Interviewer: The target is a FAS1 domain-containing protein from Agaricales, with this sequence: MPSLADLLTIESSASVFYSYARELSLSEVFSQEREGQGLTLLVPTNKAVMALARKPHQGPSPANTDSDVTISEEEFERNSKDNVRRWVEAHIIPKSLLTFSKHATYDTLLEGKSISFISDLEGDEASEDWKKVAIEERINILSMRKASNGVMYLIDGTIDPESGST

The starting design is a minibinder of 86 residues: SREELLERLENDREAAEHIAELLGSPNKGHRRFALDMLDHFRENKEKRIKAAKKAAKSKDKKKAALARIEIKVLEGLLARLRAAAQ

Modelled complex:
């Protein structure tokens, strides 16, 4: 059974997401075998990433034309990498198997960021069926692939690392 | 299959377009990041072109025709990114 890293290499619609993840040490996590814990990747398609008004390395829209005008090249690069890291981590849930209910919430690797999953289930029903799940009320799951160390969901939108945070 | 290839090539075009947008950024950090993405994109596509050139020599006419389409599209994307990177 292929690892998440293998799946990301094979899936052509995930190539932009994987490019961002590869710039970080996080790409090694996609290859690791984990006992009792794995990852769920919510991988946006290239098209979904291209639709972003602000690219992941740019970070949140600022009130930013202020004190940050003159920073060193090294500090600027660090901020860009940190923005990409936060964006990538917001797409990773440290749990290999998600159970969906009428409304489920799972924490991401990004501290303080959780993702809501709404599905067409009744009462206290629970299911692993991803096909009718809406992520953050607006994002659909396009496909699912199991890996040796987790699950990869291909999604038609992107997770906002700043949404739902306080 | 033909449908699968065309879908993959569309995803490749989207990735190339994203990298080209970042290469054109007035921000130096964005351009540096884009160059790293371009290196990985080029490496991956060069491997696919090499494999497709081998497949283009197949006696299976359908397979050879699909391989030639793949080569043409991927070489075009790499040429456009090369120009964008100056």
């Amino acid at each position: 059974m292929p690892s998440l890293a293998d799946l990301l290499t094979i899936e052509s619609s995930a190539s932009v997401f994987y490019s961002y993840a590869r710039e970080l040490s996080l790409s090694e996590v996609f290859s690791q075998e984990r006992e009792g814990q794995g990852l769920t990747l919510l991988v946006p398609t290239n098209k979904a990433v291209m639709a972003l008004a602000r690219k992941p390395h740019q970070g949140p829209s600022p009130a930013n034309t202020d004190s940050d005008v003159t920073i060193s090249e090294e500090e600027f690069e660090r901020n860009s990498k940190d923005n990409v890291r936060r964006w990538v981590e917001a797409h990773i849930i440290p749990k290999s198997l998600l159970t969906f209910s009428k409304h489920a919430t799972y924490d991401t690797l990004l501290e303080g960021k959780s993702i809501s999953f709404i599905s067409d289930l009744e009462g206290d029903e629970a299911s692993e069926d991803w096909k009718k799940v809406a992520i953050e009320e607006r994002i659909n799951i396009l496909s699912m692939r199991k890996a040796s160390n987790g699950v990869m969901y291909l999604i038609d939108g992107t997770i906002d690392p700043e949404s739902g945070s306080t | 299959s033909r449908e699968e290839l065309l879908e993959r090539l569309e995803n490749d075009r989207e990735a190339a377009e994203h990298i080209a947008e970042l290469l054109g950024s007035p921000n130096k950090g964005h351009r540096r990041f884009a160059l790293d993405m371009l290196d990985h994109f080029r490496e991956n596509k060069e491997k696919r072109i090499k494999a497709a050139k081998k497949a283009a020599k197949s006696k299976d006419k359908k397979k050879a025709a699909l391989a030639r389409i793949e080569i043409k599209v991927l070489e075009g994307l790499l040429a456009r990114l090369r120009a964008a990177a100056q």

How does it sit on the target?

Designer: Every structure and binding effect discussed here is computed, not measured. The binder uses its first two helices and the loop between them. On helix 1, N11 hydrogen-bonds to target S12 and N46, H18 hydrogen-bonds to target Y20, and E21 forms a salt bridge with target K55. In the loop, N27 rests on target F76 and H30 on target H57. On helix 2, F33 and M37 flank target Y20, D36 lies near target E23, and H40 leans on target R22.

Interviewer: In which direction does A15H push predicted binding?

Designer: Upward, by a lot. The alanine on helix 1 hardly reaches the target, whereas histidine hydrogen-bonds to target S15 and lies against S15 and V16. It probably fills space that alanine leaves unused. Binder H40 also gains a hydrogen bond to target E23. This variant becomes the current lead.

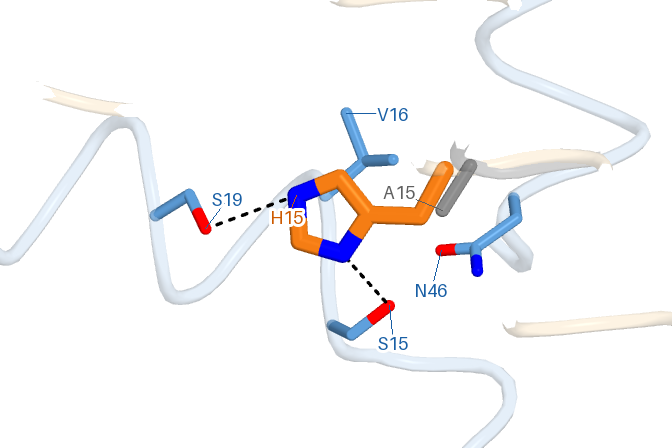
A15H near target S15, V16, S19 and N46, with the old side chain gray, the new one orange and target residues blue. In every panel, a dashed line is a polar contact in that particular model; the text goes by what most predictions agree on, which may be fewer bonds.

Interviewer: Is the variant with H18I, N27I and H40Y an upgrade or a downgrade?

Designer: A predicted downgrade. Isoleucine at 18 finds nonpolar neighbors in target V16, V49 and M50 but cannot hydrogen-bond to target Y20, and binder E21 loses its salt bridge. I27 still touches target F76. Y40 spreads over target Y18, S19 and R22 but gives up the bond to E23. The lost polar contacts may be the cost, though no single replacement can be blamed.

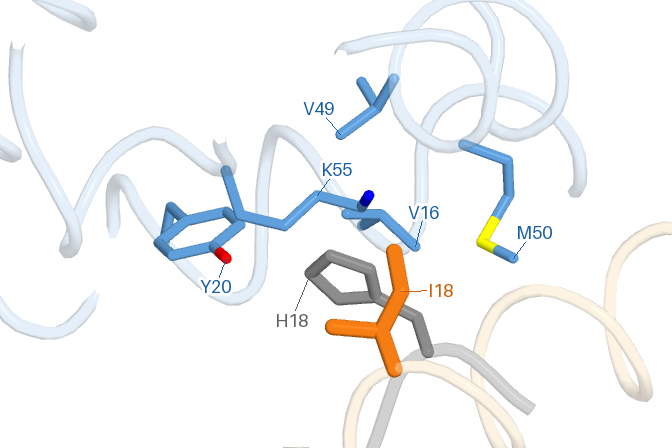
H18I beside target V16, Y20, V49, M50 and K55.

Interviewer: Would E21Y with D36V make a stronger or a weaker candidate?

Designer: Much weaker, the prediction suggests. Valine removes an acid from beside target E23, which sounds helpful. But tyrosine at 21 only lies against target K55, where glutamate pairs with its charge, and binder H40 loses its bond to target E23. The missing salt bridge is a plausible cause, though it isn't isolated here.

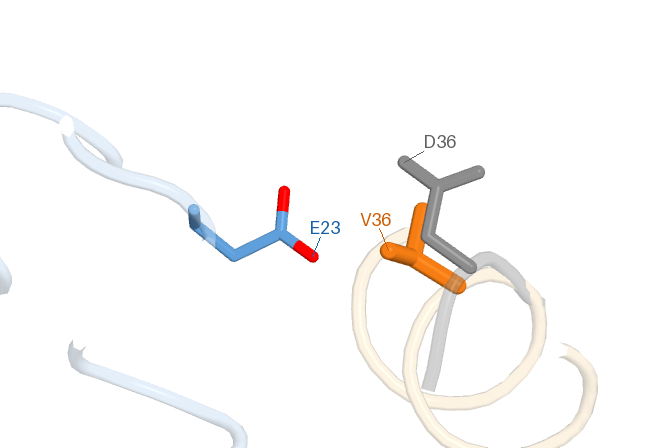
D36V next to target E23.

Interviewer: Does D36R improve binding?

Designer: No, it's predicted to be roughly neutral. Arginine turns the like-charge encounter with target E23 into a salt bridge. Meanwhile, binder H40 loses its hydrogen bond to that same glutamate, and binder F33 leaves target V84, so gains and losses may cancel. The current lead keeps D36.

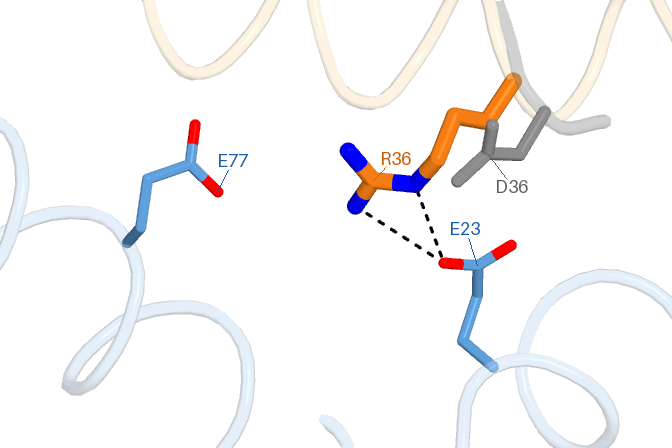
D36R with target E23 and E77.

Interviewer: Real talk, is combining H15Y, H30N and F33S bad news for binding?

Designer: Yes, modelled binding suffers. Y15 hydrogen-bonds to target S19 instead of S15, and N30 to target Q58 instead of H57. Serine at 33 bonds to target E23 but lacks the ring that lies against target K81 and V84. Binder N27 also comes off target F76. Reduced nonpolar contact could explain it, but the three effects are entangled.

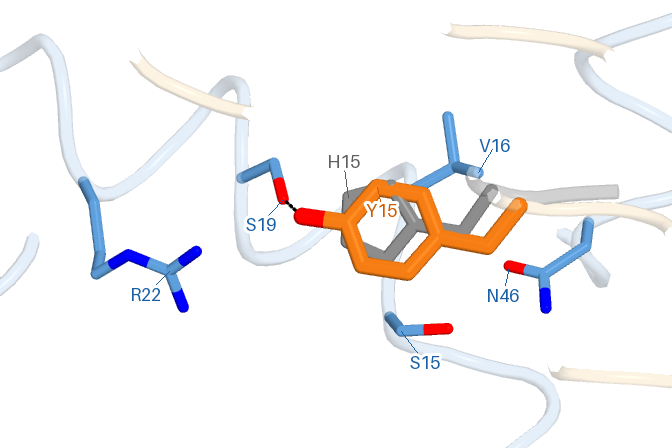
H15Y among target S15, V16, S19, R22 and N46.

Interviewer: Which way do H18N and N27R together push binding?

Designer: Upward, in the prediction. Asparagine at 18 keeps the hydrogen bond to target Y20 and adds one to target K55. In the loop, arginine at 27 stays on target F76 while forming a salt bridge with target E73. Each adds a polar partner, and either or both could be responsible. Both go into the current lead.

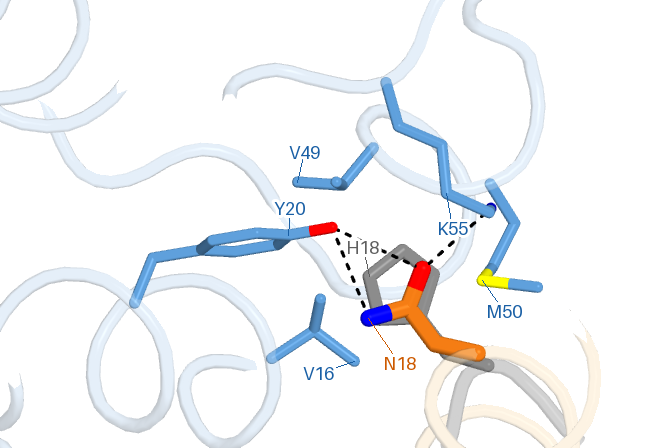
H18N beside target V16, Y20, V49, M50 and K55.

Interviewer: Is R27D an upgrade or a downgrade?

Designer: A large downgrade, as computed. Aspartate still touches target F76, but the salt bridge with target E73 is gone and the loop now brings a negative charge toward that acid. Since this replacement comes alone, it suggests that a long, positive side chain suits position 27 much better than a short, acidic one.

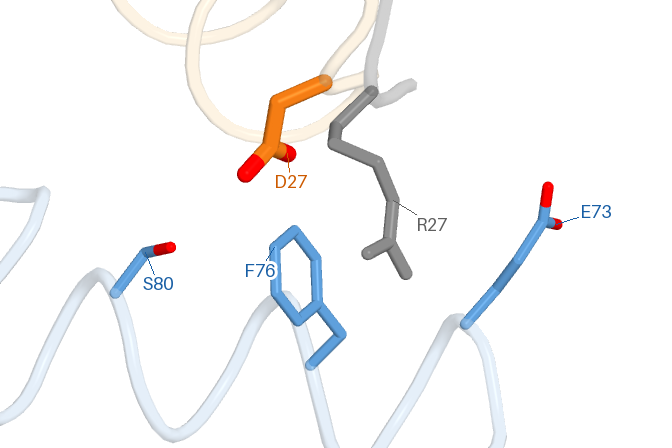
R27D near target E73, F76 and S80.

Interviewer: Would K28Y with M37F be a stronger or a weaker candidate?

Designer: Far weaker, by prediction. Binder K28 makes a backbone hydrogen bond with target E73, whereas tyrosine there only grazes the surface. Phenylalanine at 37 keeps target S19 and Y20 and reaches V16, but the whole binder shifts, and helix 1 loses contacts with target N46, S19 and M50. The rigid ring may fit poorly, the loop may lose an anchor, or both.

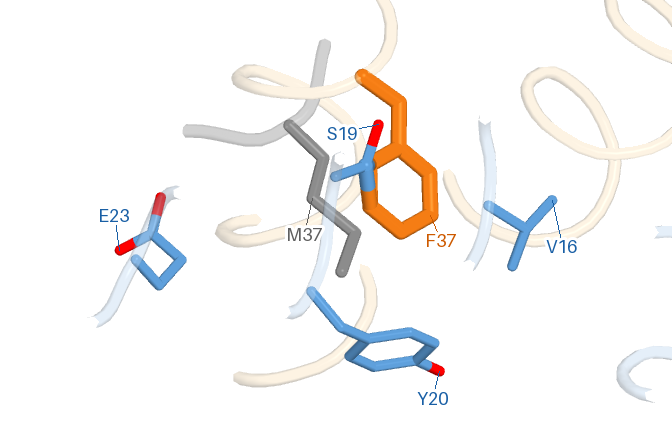
M37F with target V16, S19, Y20 and E23.

Interviewer: Does H40G improve binding?

Designer: No, it makes predicted binding much worse. Histidine lies against target R22, and glycine leaves almost nothing to meet it. Glycine also tends to destabilize helices, so the cost may come from a looser helix 2 as well as the missing contact.

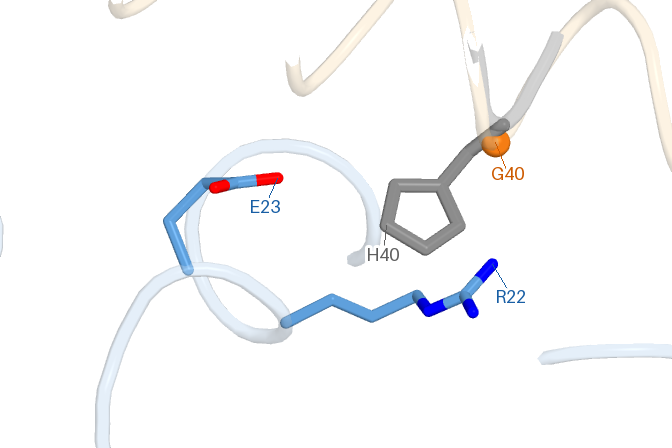
H40G beside target R22 and E23.

Interviewer: Frankly, is H30Y bad news?

Designer: No, the computed news is neutral. Both rings sit against target H57 and F76. Tyrosine lacks histidine's hydrogen bond to target S80, which suggests that this bond is dispensable when a ring still occupies the spot. The replacement is not carried forward.

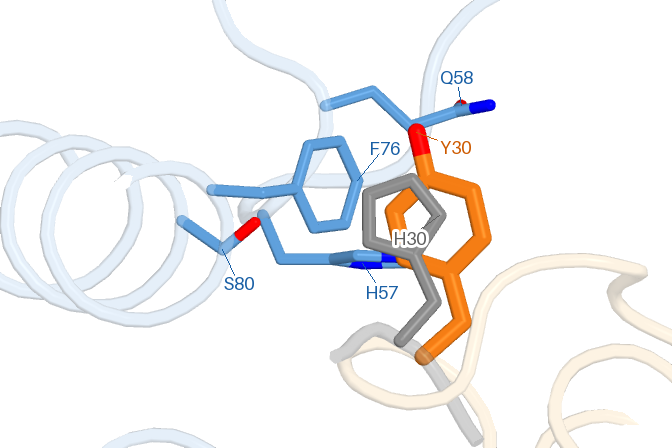
H30Y among target H57, Q58, F76 and S80.

Interviewer: In which direction do N11D, H15E and R27D push binding?

Designer: Steeply downward, in the prediction, and the binder has no reliable placement from which to read new contacts. In the current lead, these positions bond to target N46, S15 and E73, respectively. R27D is already very costly alone and might suffice to explain this, so the variant says little about the other two replacements.

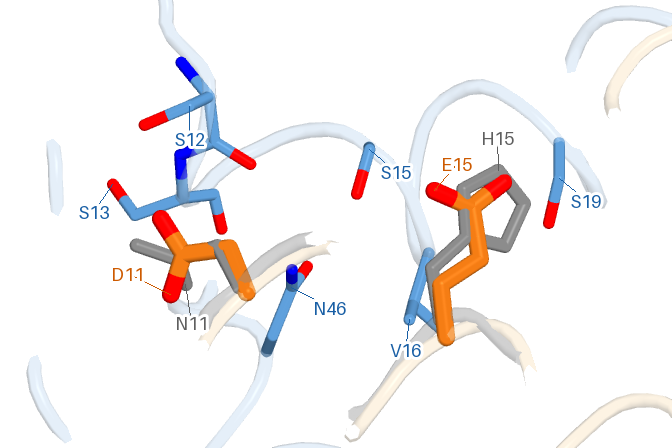
H15E and N11D, laid onto the earlier design's pose, near target S12, S13, S15 and N46.

Interviewer: Is E14K an upgrade or a downgrade?

Designer: A severe predicted downgrade, again without a trustworthy docked arrangement. The glutamate on helix 1 rests on target N46, with target K47 nearby. A lysine there might be repelled by that positive neighbor, but this is an inference from the current lead's geometry.

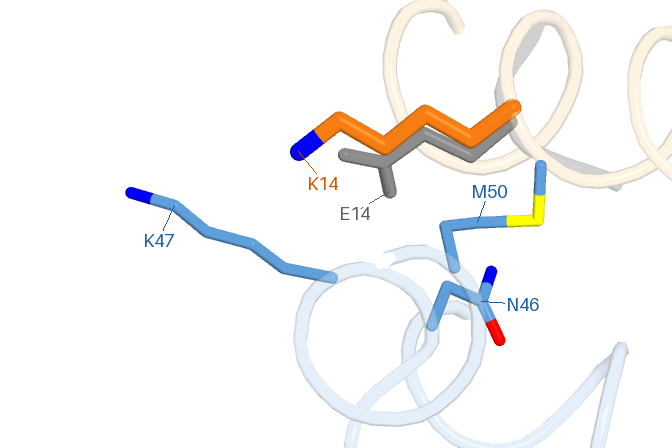
E14K, laid onto the earlier design's pose, beside target N46, K47 and M50.

Interviewer: Would H15E, H30F and V73T make a stronger or a weaker candidate?

Designer: Stronger, it seems from the prediction. Glutamate at 15 keeps the hydrogen bond to target S15, though it touches less of that helix. Phenylalanine at 30 gives up the bond to target S80 and nestles against target H57, F76, S80 and V84, a patch suited to a nonpolar ring. Binder R27 gains bonds to the target backbone at D68 and I71. Binder position 73, on helix 3, has no lasting target contact before or after. A better-seated loop is plausible, but no replacement earns the credit alone. All three join the current lead.

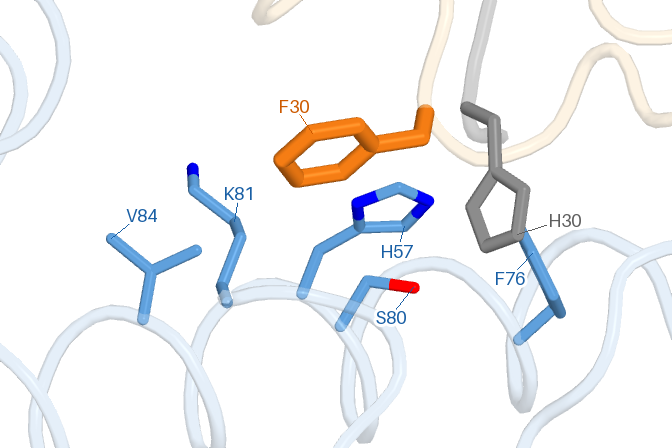
H30F among target H57, F76, S80, K81 and V84.

Interviewer: Does E15L with S25P improve binding?

Designer: No, expected binding is far worse, and the binder's placement becomes uncertain. Leucine cannot make glutamate's hydrogen bond to target S15. Binder S25 only brushes target D66, but proline restricts the backbone and could reshape the loop. Either might be responsible.

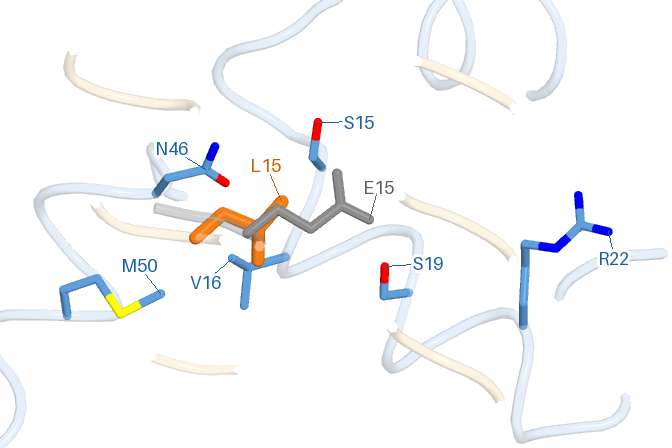
E15L near target S15, V16, S19 and N46.

Interviewer: Real talk, are N11D, N18Q and T73F bad news together?

Designer: Yes, predicted binding suffers badly. D11 stays on target S12 and S13 but loses the side-chain hydrogen bond to target N46. The longer Q18 keeps target Y20 while losing M50 and the bond to K55. Binder F73 makes no stable target contact. The helix 1 losses may matter, though the contacts only partly explain so large a drop.

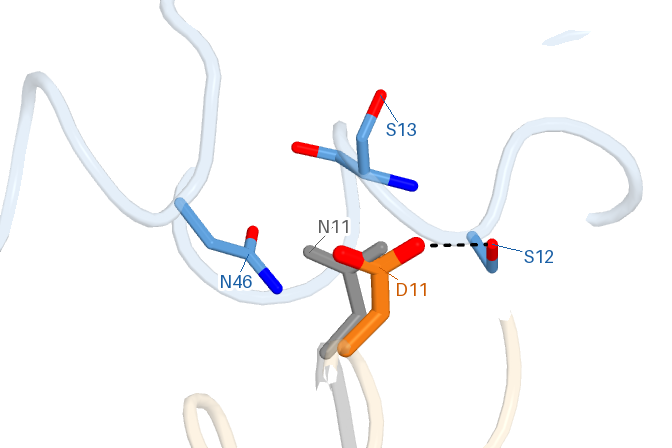
N11D with target S12, S13 and N46.

Interviewer: Which way does M37K push binding?

Designer: Sharply downward, as modelled, with no dependable bound arrangement. Methionine lies against target S19 and Y20. Lysine is similarly long and flexible, but its charge is probably costly to shield from water in that spot.

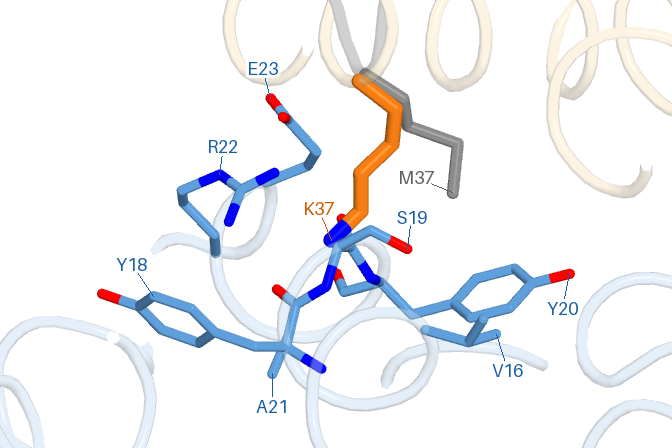
M37K, laid onto the earlier design's pose, near target V16, S19, Y20 and E23.

Interviewer: Is the variant with E14L, D36G and M37L an upgrade or a downgrade?

Designer: Neither; it's a predicted sideways move. L14 extends from target N46 to K47 and M50, G36 removes the like charge beside target E23, and L37 preserves contact with target S19 and Y20. Against that, binder N18 fits less closely on target Y20, and binder H40 loses its bond to target E23. These may offset one another, and the current lead stays.

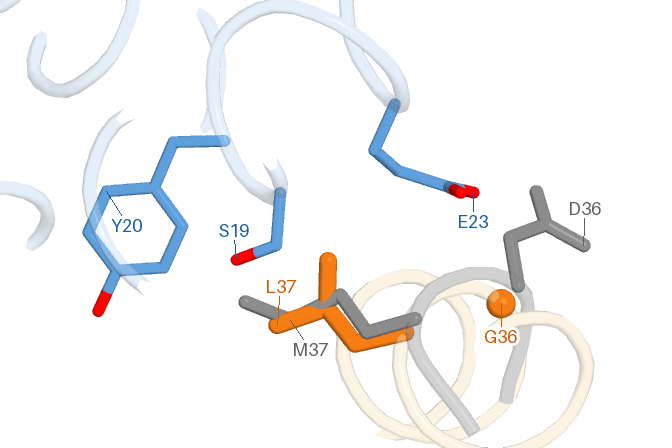
M37L and D36G beside target S19, Y20 and E23.

Interviewer: Would G29A be a stronger or a weaker candidate?

Designer: Weaker, according to the prediction. Alanine touches target F76 and E77 but loses glycine's backbone hydrogen bond with target E73, and binder R27 loses its bond to the backbone of target I71. The loop may need glycine's small size or flexibility to line up those bonds.

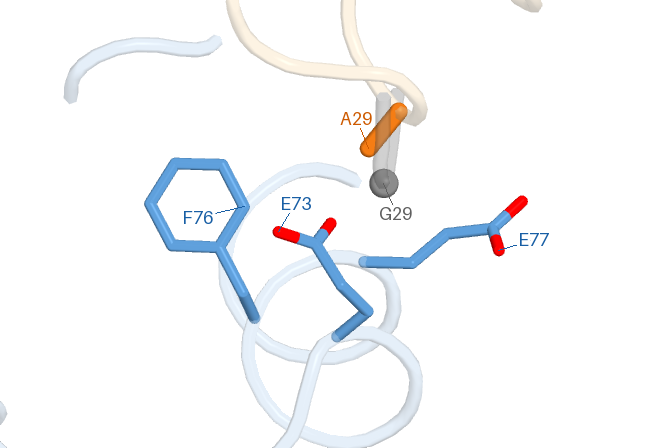
G29A near target E73, F76 and E77.

Interviewer: Which design comes out best overall?

Designer: The one carrying A15E, H18N, N27R, H30F and V73T relative to the start. It is predicted to bind far better than the starting design, with a confidently modelled interface. Its sequence is: SREELLERLENDREEAENIAELLGSPRKGFRRFALDMLDHFRENKEKRIKAAKKAAKSKDKKKAALARIEIKTLEGLLARLRAAAQ

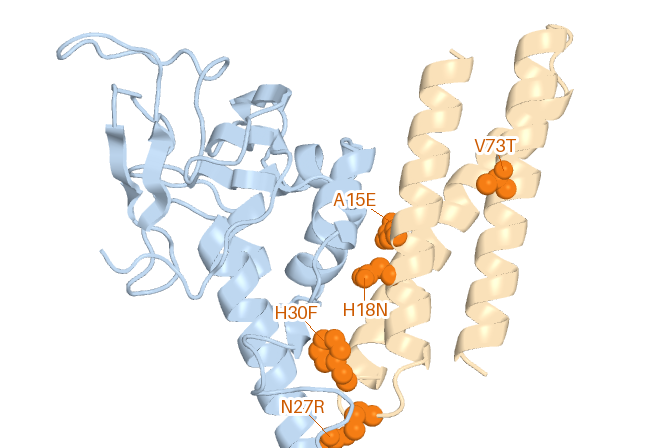
The whole final complex, with the target pale blue, the binder pale orange and side chains that differ from the start as orange spheres.

Interviewer: So what does this target want from a binder?

Designer: On helix 1, the predictions favor well-placed polar groups: asparagine at 11 for target S12 and N46, a hydrogen-bonding histidine or glutamate at 15 for target S15, asparagine at 18 for target Y20 and K55, and glutamate at 21 to pair with that lysine.

In the loop, they favor arginine at 27 for target E73 and the nearby backbone, glycine at 29, and an aromatic ring at 30 against target H57 and F76. On helix 2, they favor phenylalanine at 33 and a flexible nonpolar residue at 37 around target Y20, with histidine at 40 against target R22. The preferences at 11, 18, 21 and 33, and for phenylalanine at 30, rest on combined replacements and are less certain.

They argue against lysine at binder positions 14 and 37, aspartate at 27, alanine at 29 and glycine at 40. A new salt bridge at 36 brings no predicted gain, so an added contact is best weighed against those it displaces.